Mutating an antibody Fv against phosphoribosylglycinamide formyltransferase

Target, phosphoribosylglycinamide formyltransferase from Myxococcota: MSDDLLGRVRAIIEALPETSEKLSHGSPTWWGGKRTFATFHSGSYDEGRPGVWIKLPEGAQEDLIATDPDRFYRPKYLGHKGWVGVRLVPRANWAEVESLLVEGYTTVAPKRALDQLK

Starting Fv, numbered sequentially along each chain: VH: QVQLVESGGGVVRPGRSLRLSCAASGFTYNSLQDNWVRQAPGKGLEWVAYIESYNGKTYYRDSVKGRFTISRDDSKNTLYLQMNSLRTEDTAVYYCARNYYKYSPSSGEPEPNYVWGLGTTVTVSS VL: DIVMTQSPLSLSVTPGEPASISCRSSQSLDDDDDLVLLDWYLQKPGHSPQLLIYLVSIRVSGVPDRFSGSGSGTEYTLKISRVEAEDVGVYYCMQDGPSGSTFGQGTKLEIK

A model of the two together, with the target as the first chain:
Amino acid sequence: MSDDLLGRVRAIIEALPETSEKLSHGSPTWWGGKRTFATFHSGSYDEGRPGVWIKLPEGAQEDLIATDPDRFYRPKYLGHKGWVGVRLVPRANWAEVESLLVEGYTTVAPKRALDQLK
Amino acid sequence: QVQLVESGGGVVRPGRSLRLSCAASGFTYNSLQDNWVRQAPGKGLEWVAYIESYNGKTYYRDSVKGRFTISRDDSKNTLYLQMNSLRTEDTAVYYCARNYYKYSPSSGEPEPNYVWGLGTTVTVSS
Amino acid sequence: DIVMTQSPLSLSVTPGEPASISCRSSQSLDDDDDLVLLDWYLQKPGHSPQLLIYLVSIRVSGVPDRFSGSGSGTEYTLKISRVEAEDVGVYYCMQDGPSGSTFGQGTKLEIK
Repeated sequence: MSDDLLGRVRAIIEALPETSEKLSHGSPTWWGGKRTFATFHSGSYDEGRPGVWIKLPEGAQEDLIATDPDRFYRPKYLGHKGWVGVRLVPRANWAEVESLLVEGYTTVAPKRALDQLK
Repeated sequence: QVQLVESGGGVVRPGRSLRLSCAASGFTYNSLQDNWVRQAPGKGLEWVAYIESYNGKTYYRDSVKGRFTISRDDSKNTLYLQMNSLRTEDTAVYYCARNYYKYSPSSGEPEPNYVWGLGTTVTVSS
Repeated sequence: DIVMTQSPLSLSVTPGEPASISCRSSQSLDDDDDLVLLDWYLQKPGHSPQLLIYLVSIRVSGVPDRFSGSGSGTEYTLKISRVEAEDVGVYYCMQDGPSGSTFGQGTKLEIK
């Protein structure tokens, strides 16, 4: 697997205020403040296809999957909580991935951190 | 294969300092998370400190905050724990533990790959 | 800090019989966060700890399927459906988070 995919996700998230990363069980995991919003998976739960799981507002998972089930899926363990899996292969739309990561971050981040994004 | 060797333990009186080292060797040492975990005689495991390797952020258990400092020197492939103002309750075997993210060539699946050292003993007694 | 309390602290099991170890957290691990970073470790005599189960219920590759994890909220359980001699050691639950980790106090498993 190429480190470029993880590096690109990491670079997007590191630009956001008050984030932290911890390697949880081989999977990089990100918090906005004290709550998780994203985790990177190299494909063990999606037939070898790398992806990022993102916490999104209610309804977004279903809308994204309905729009493009080849790129969006219901992730294991967190899908019932509204998280969406975003496949990063064969071709990621990085503007879209960035938008989704920022949206996920805004669902969990403290107000002072959100005020810095304006 | 990565191997970890701790050193720097010893017997000291309360209030003194020690610096623990954890040297890594092997072909791969791209850990993303480095940890110190201790085990007092006859007791369970206790988390002490963690450092994120790529951004250098550090985390400590409350009882050691302000006294202990975790750091990493990538040029020497070595993790450190500076322990100041030692107390008798700090007496333990100290392990370094590094989570090497690993992909299997045959399966492509990532999974946790924690590599632990053998431990170094710190005894704080008056 | 979140306190993890294990029970029992010790158990003695006849080979081939089941074992169950409970872990209770001082606050819910899933009330404020969707991702429950709850792990189970085994420390065999004379060895460093090894991870058995992560994310409550996922077995690490190579861990026998007689090991299973479950739980939610404040209550988490490790089960061994048929204990074998190689399962001897001390079992720890651990919660994980952005500000650090906490282990339970351990459960010593012995063979009768």

Every structure and every effect on binding described here is computed, not measured.

1. Q: In CDR-H2, heavy Glu52 rests against target Glu21. What does asparagine in its place do? A: The predicted effect is negative, so the starting design remains the reference, the design on which the next variant is built. The variant cannot be placed reliably on the target, leaving no contacts to explain the result.

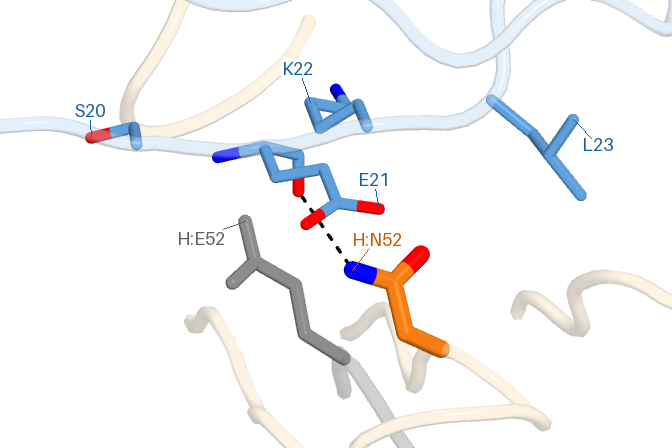
Asparagine (orange) in place of heavy Glu52 (gray), with target Ser20, Glu21, Lys22 and Leu23 in blue. The close-ups each come from a single predicted structure, whose polar contacts are dashed; the text goes by what most predictions agree on, which may be fewer bonds.

2. Q: Heavy Tyr50 (CDR-H2) lies against target Lys22, light Leu37 (CDR-L1) meets target Ser24 and Trp31, and light Asp96 (CDR-L3) forms a salt bridge with that same lysine. What follows from arginine, asparagine and isoleucine in their respective places? A: The modelled interaction gets weaker, and the reference stays. No dependable structure emerges, but removing an acid and adding a positive charge near target Lys22 is plausibly unfavorable.

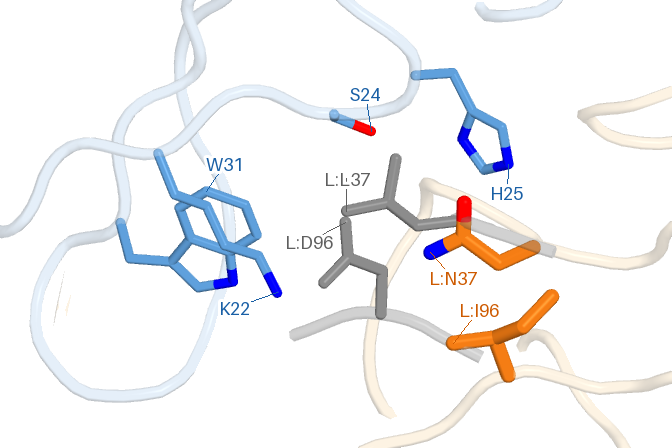
Asparagine in place of light Leu37 and isoleucine in place of light Asp96, with target Lys22, Ser24, His25 and Trp31.

3. Q: Light Asp33 (CDR-L1) contacts target Arg35 and hydrogen-bonds to target Thr36. How does glycine fare in its place? A: This variant is expected to be a stronger binder and becomes the reference. The glycine backbone hydrogen-bonds to target Trp83, while light Asp34 loses its bond to that residue and light Asp30 gains a salt bridge with target Lys81. Glycine's flexibility probably lets this acidic loop settle differently among the target's basic residues.

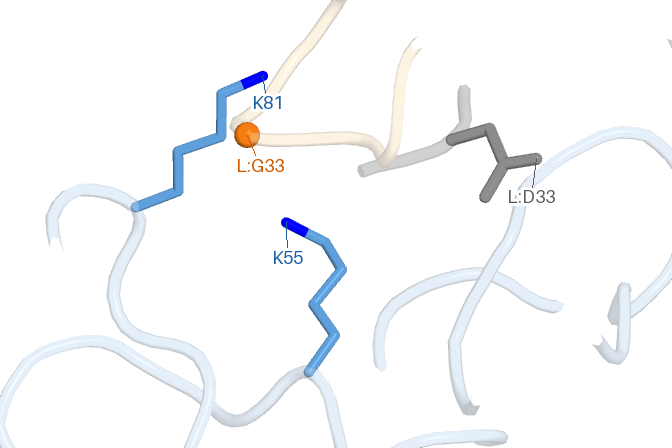
Glycine in place of light Asp33, with the old binder laid onto the new pose, and target Lys55 and Lys81.

4. Q: Heavy Leu32 (CDR-H1) contacts target Leu23; in CDR-H3, heavy Asn99 has no consistent partner and heavy Tyr101 lies on target Gly26. What happens with methionine, aspartate and leucine in their respective places? A: The predicted effect is strongly positive, and all three mutations enter the reference. The methionine only grazes target Leu23, and the aspartate and leucine only graze target His25 and Gly26. Such faint contacts do not explain the gain, and no single mutation can be credited.

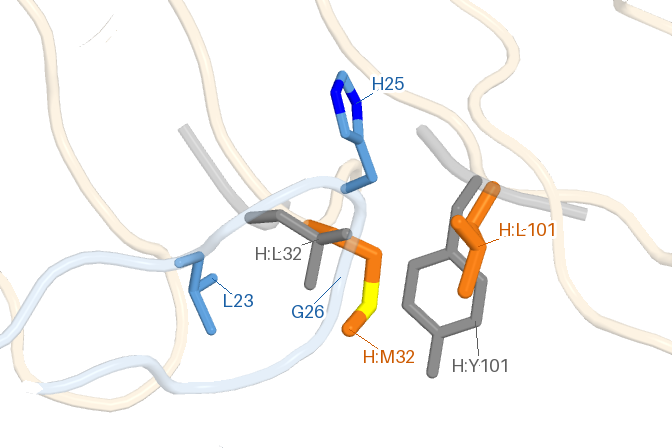
Leucine in place of heavy Tyr101 and methionine in place of heavy Leu32, with target Leu23, His25 and Gly26.

5. Q: Heavy Tyr114 (CDR-H3) brushes target His25, light Asp31 (CDR-L1) brushes target Arg35, and light Pro98 (CDR-L3) sits against target Trp31. What if alanine, proline and serine take their respective places? A: A much weaker binder is expected, so the reference holds. The new proline and serine contact target Arg35 and Trp31, respectively, but the alanine has no lasting contact, and heavy Tyr50 loses a hydrogen bond to the target Leu23 backbone. Adding one proline and removing another may distort the loops.

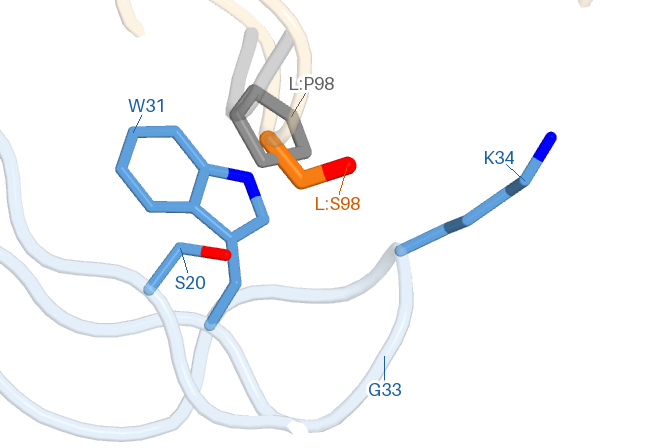
Serine in place of light Pro98, with target Ser20, Trp31, Gly33 and Lys34.

6. Q: Heavy Glu52 now contacts target Lys22 and Leu23, hydrogen-bonds to the latter's backbone and lies near target Glu21. What does glutamine in its place do? A: The modelled interaction gets stronger, making this the reference. Glutamine keeps the packing and the backbone bond, and heavy Tyr54 gains a hydrogen bond to target Glu21. Relief of repulsion between the glutamates is the likely reason. Asparagine, tried in the starting design, is also neutral but may be too short.

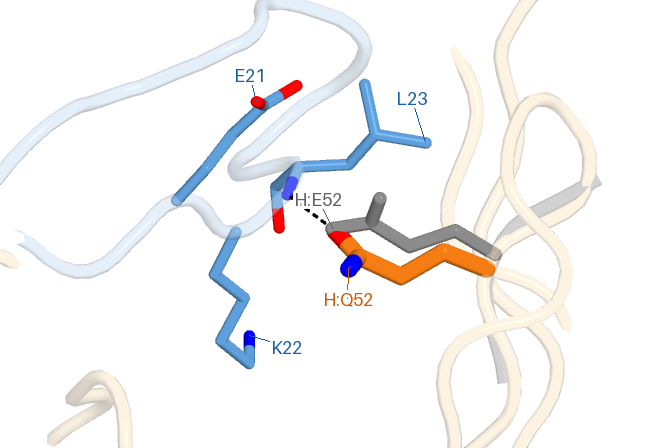
Glutamine in place of heavy Glu52, with target Glu21, Lys22 and Leu23.

7. Q: Heavy Met32 grazes target Leu23, heavy Pro105 (CDR-H3) has no regular partner, and light Asp34 (CDR-L1) makes a salt bridge with target Arg35 and a backbone hydrogen bond to target Lys81. How do tyrosine, serine and glycine fare in their respective places? A: The predicted effect is negative, and none is kept. The tyrosine and serine add no contacts, while the glycine retains the backbone bond but loses the salt bridge. That loss or a looser CDR-H3 could be responsible.

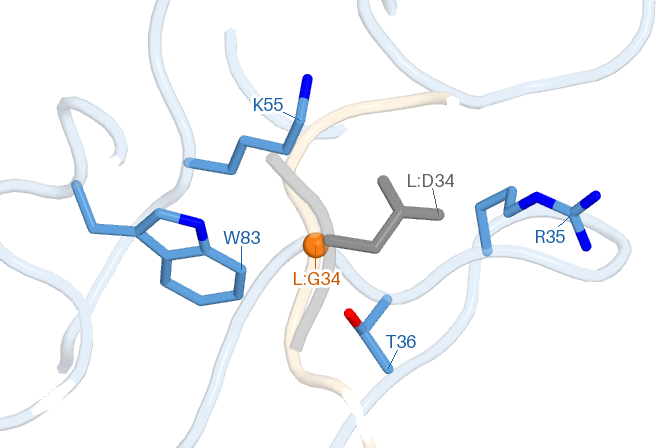
Glycine in place of light Asp34, with target Arg35, Thr36, Lys55 and Trp83.

8. Q: What about tyrosine in place of heavy Met32 alone, at the fringe of target Leu23? A: Predicted binding is about the same, and the reference keeps methionine. Tyrosine also just skims that leucine, suggesting that the side chain here contributes little.

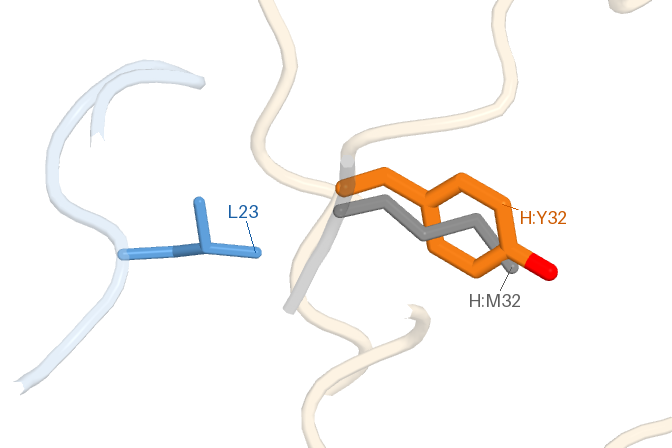
Tyrosine in place of heavy Met32, with target Leu23.

9. Q: Heavy Tyr29 (CDR-H1) makes no persistent contact, heavy Met32 skims target Leu23, and light Asp34 pairs with target Arg35. What comes of serine, tyrosine and glycine in their respective places? A: The modelled interaction hardly changes, and the reference stands. The serine finds no partner and the salt bridge disappears again, while light Asp96 gains a hydrogen bond to target Ser24. Either the bridge is dispensable, implicating serine in place of heavy Pro105 in variant 7, or heavy Ser29 offsets its loss.

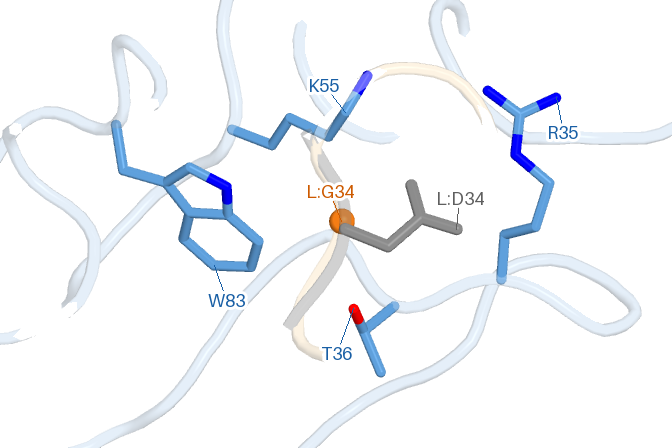
Glycine in place of light Asp34, shown with target Arg35, Thr36, Lys55 and Trp83.

10. Q: In CDR-L1, light Asp31 contacts target Arg35, light Leu37 meets target Ser24 and Trp31, and light Asp39 hydrogen-bonds to target His25. What results from glutamine in place of the first and phenylalanine in place of the other two? A: The predicted effect is strongly negative, and the mutations are dropped. Light Gln31 bonds to target Arg35 through the backbone and light Phe37 additionally reaches target Thr29, but light Phe39 and heavy Asp99 both lack the earlier bonds to target His25. Extra bulk probably cannot replace that histidine's polar partners.

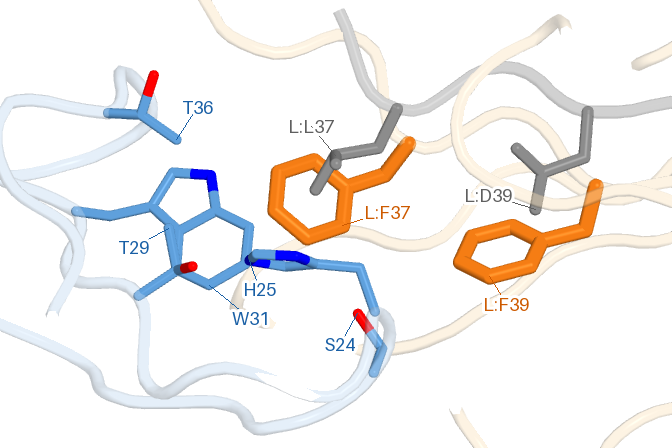
Phenylalanines in place of light Leu37 and Asp39, with target Ser24, His25, Thr29 and Trp31.

11. Q: Heavy Ser31 (CDR-H1) lightly touches target Leu23 and Gly26, light Asp96 pairs with target Lys22, and light Pro98 rests on target Ser20 and Trp31. What if tyrosine, tyrosine and isoleucine take their respective places? A: The modelled interaction gets much weaker, leaving the reference unchanged. Heavy Tyr31 extends to target Leu6 and Pro28, light Tyr96 to target His25, and light Ile98 to target Lys22. The lost salbridge to that lysine may outweigh these additions, though no mutation is tested alone.

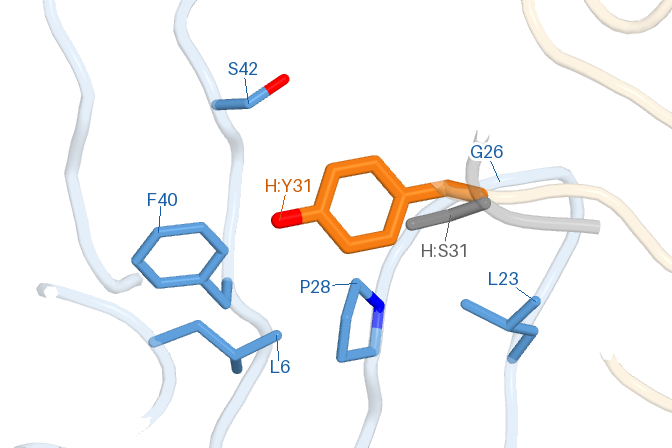
Tyrosine in place of heavy Ser31, with target Leu6, Leu23, Gly26 and Pro28.

12. Q: Heavy Tyr50 lies against target Lys22, light Val36 (CDR-L1) brushes target Lys81, and light Gly97 (CDR-L3) brushes target Lys22 and Trp31. How do leucine, glycine and leucine fare in their respective places? A: The variant is expected to be a far weaker binder and is set aside. Local contacts largely persist, and light Leu97 makes a backbone hydrogen bond to target Lys22. However, heavy Gln33 and Asp99 lose their bonds to target Lys22 and His25, respectively, perhaps because the loops shift.

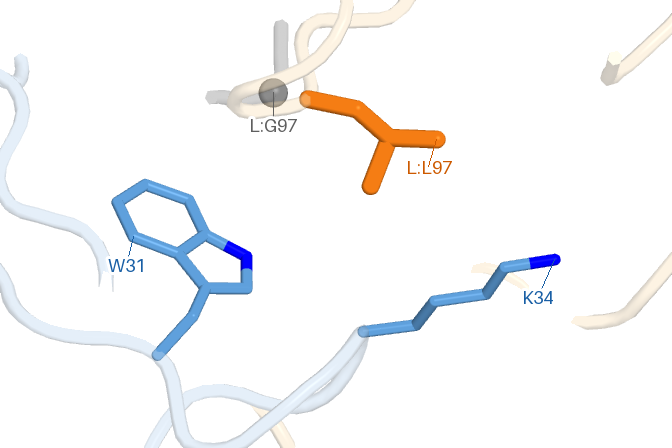
Leucine in place of light Gly97, with target Trp31 and Lys34.

13. Q: Light Leu35 (CDR-L1) nestles among target Thr36, Leu78 and Trp83, with a backbone hydrogen bond to the threonine. What does methionine in its place do? A: The predicted effect is neutral, so the reference keeps leucine. Methionine preserves those contacts and adds target Thr39; either hydrophobic side chain seems to fit.

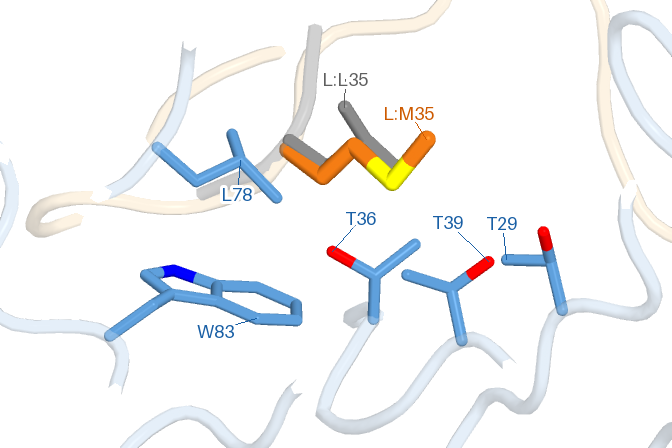
Methionine in place of light Leu35, with target Thr36, Thr39, Leu78 and Trp83.

14. Q: Heavy Tyr29 has no stable partner, heavy Ser31 skims target Leu23 and Gly26, and light Leu35 contacts target Thr36, Leu78 and Trp83. What follows from serine, isoleucine and methionine in their respective places? A: A stronger binder is expected, and all three mutations join the reference. Heavy Ile31 meets target Pro28, light Met35 reaches target Thr39, and heavy Ser29 remains unengaged. Since the methionine alone is neutral, hydrophobic packing by the isoleucine is a plausible cause, but no variant isolates it.

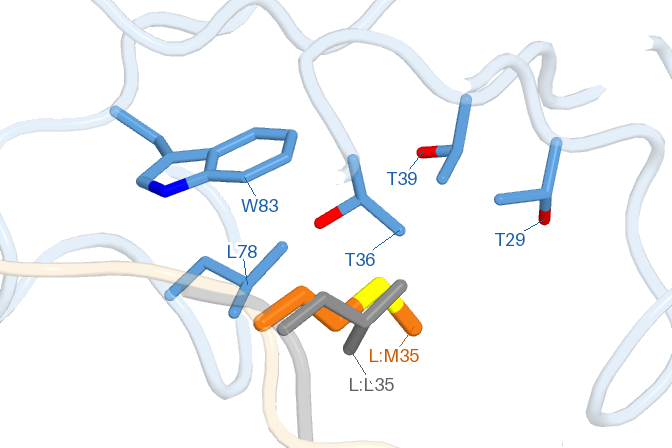
Methionine in place of light Leu35, shown with target Thr29, Thr36, Thr39, Leu78 and Trp83.

Variant 14 is the best design overall and is predicted to bind far more strongly than the start. It carries heavy Ser29, Ile31, Met32, Gln52, Asp99 and Leu101, with light Gly33 and Met35.

Its sequence: VH: QVQLVESGGGVVRPGRSLRLSCAASGFTSNIMQDNWVRQAPGKGLEWVAYIQSYNGKTYYRDSVKGRFTISRDDSKNTLYLQMNSLRTEDTAVYYCARDYLKYSPSSGEPEPNYVWGLGTTVTVSS VL: DIVMTQSPLSLSVTPGEPASISCRSSQSLDDDGDMVLLDWYLQKPGHSPQLLIYLVSIRVSGVPDRFSGSGSGTEYTLKISRVEAEDVGVYYCMQDGPSGSTFGQGTKLEIK

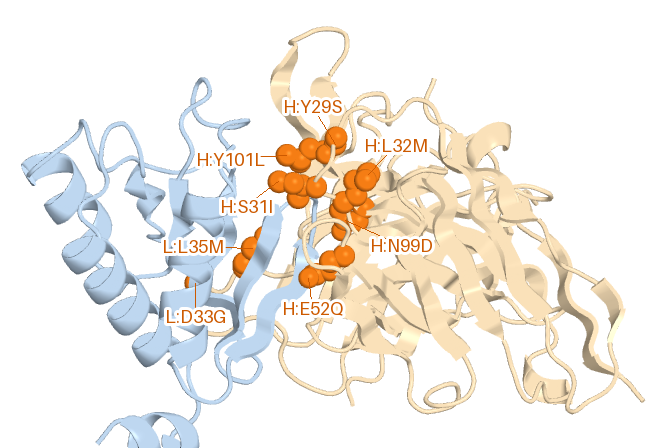
The final complex, with the target pale blue, the binder pale orange and side chains that differ from the start as orange spheres.

The predictions favor a binder that surrounds target Glu21 through Gly26 with polar partners: light Asp96 for target Lys22, light Asp39 and heavy Asp99 for target His25, and a neutral side chain with sufficient reach, heavy Gln52, for the target Leu23 backbone. Around these, they favor hydrophobic contacts, with heavy Ile31 on target Pro28, light Leu37 and Pro98 on target Trp31, and light Leu35 or Met35 by target Leu78 and Trp83. Flexible light Gly33 suits the acidic loop facing target Arg35, Lys55 and Lys81.

Only light Gly33 and heavy Gln52 show predicted gains on their own; the other preferences rest mainly on contacts and grouped mutations. The predictions disfavor an acid or a shorter amide at heavy position 52, and combinations that trade the aspartates facing target Lys22 and His25 for bulky, uncharged side chains.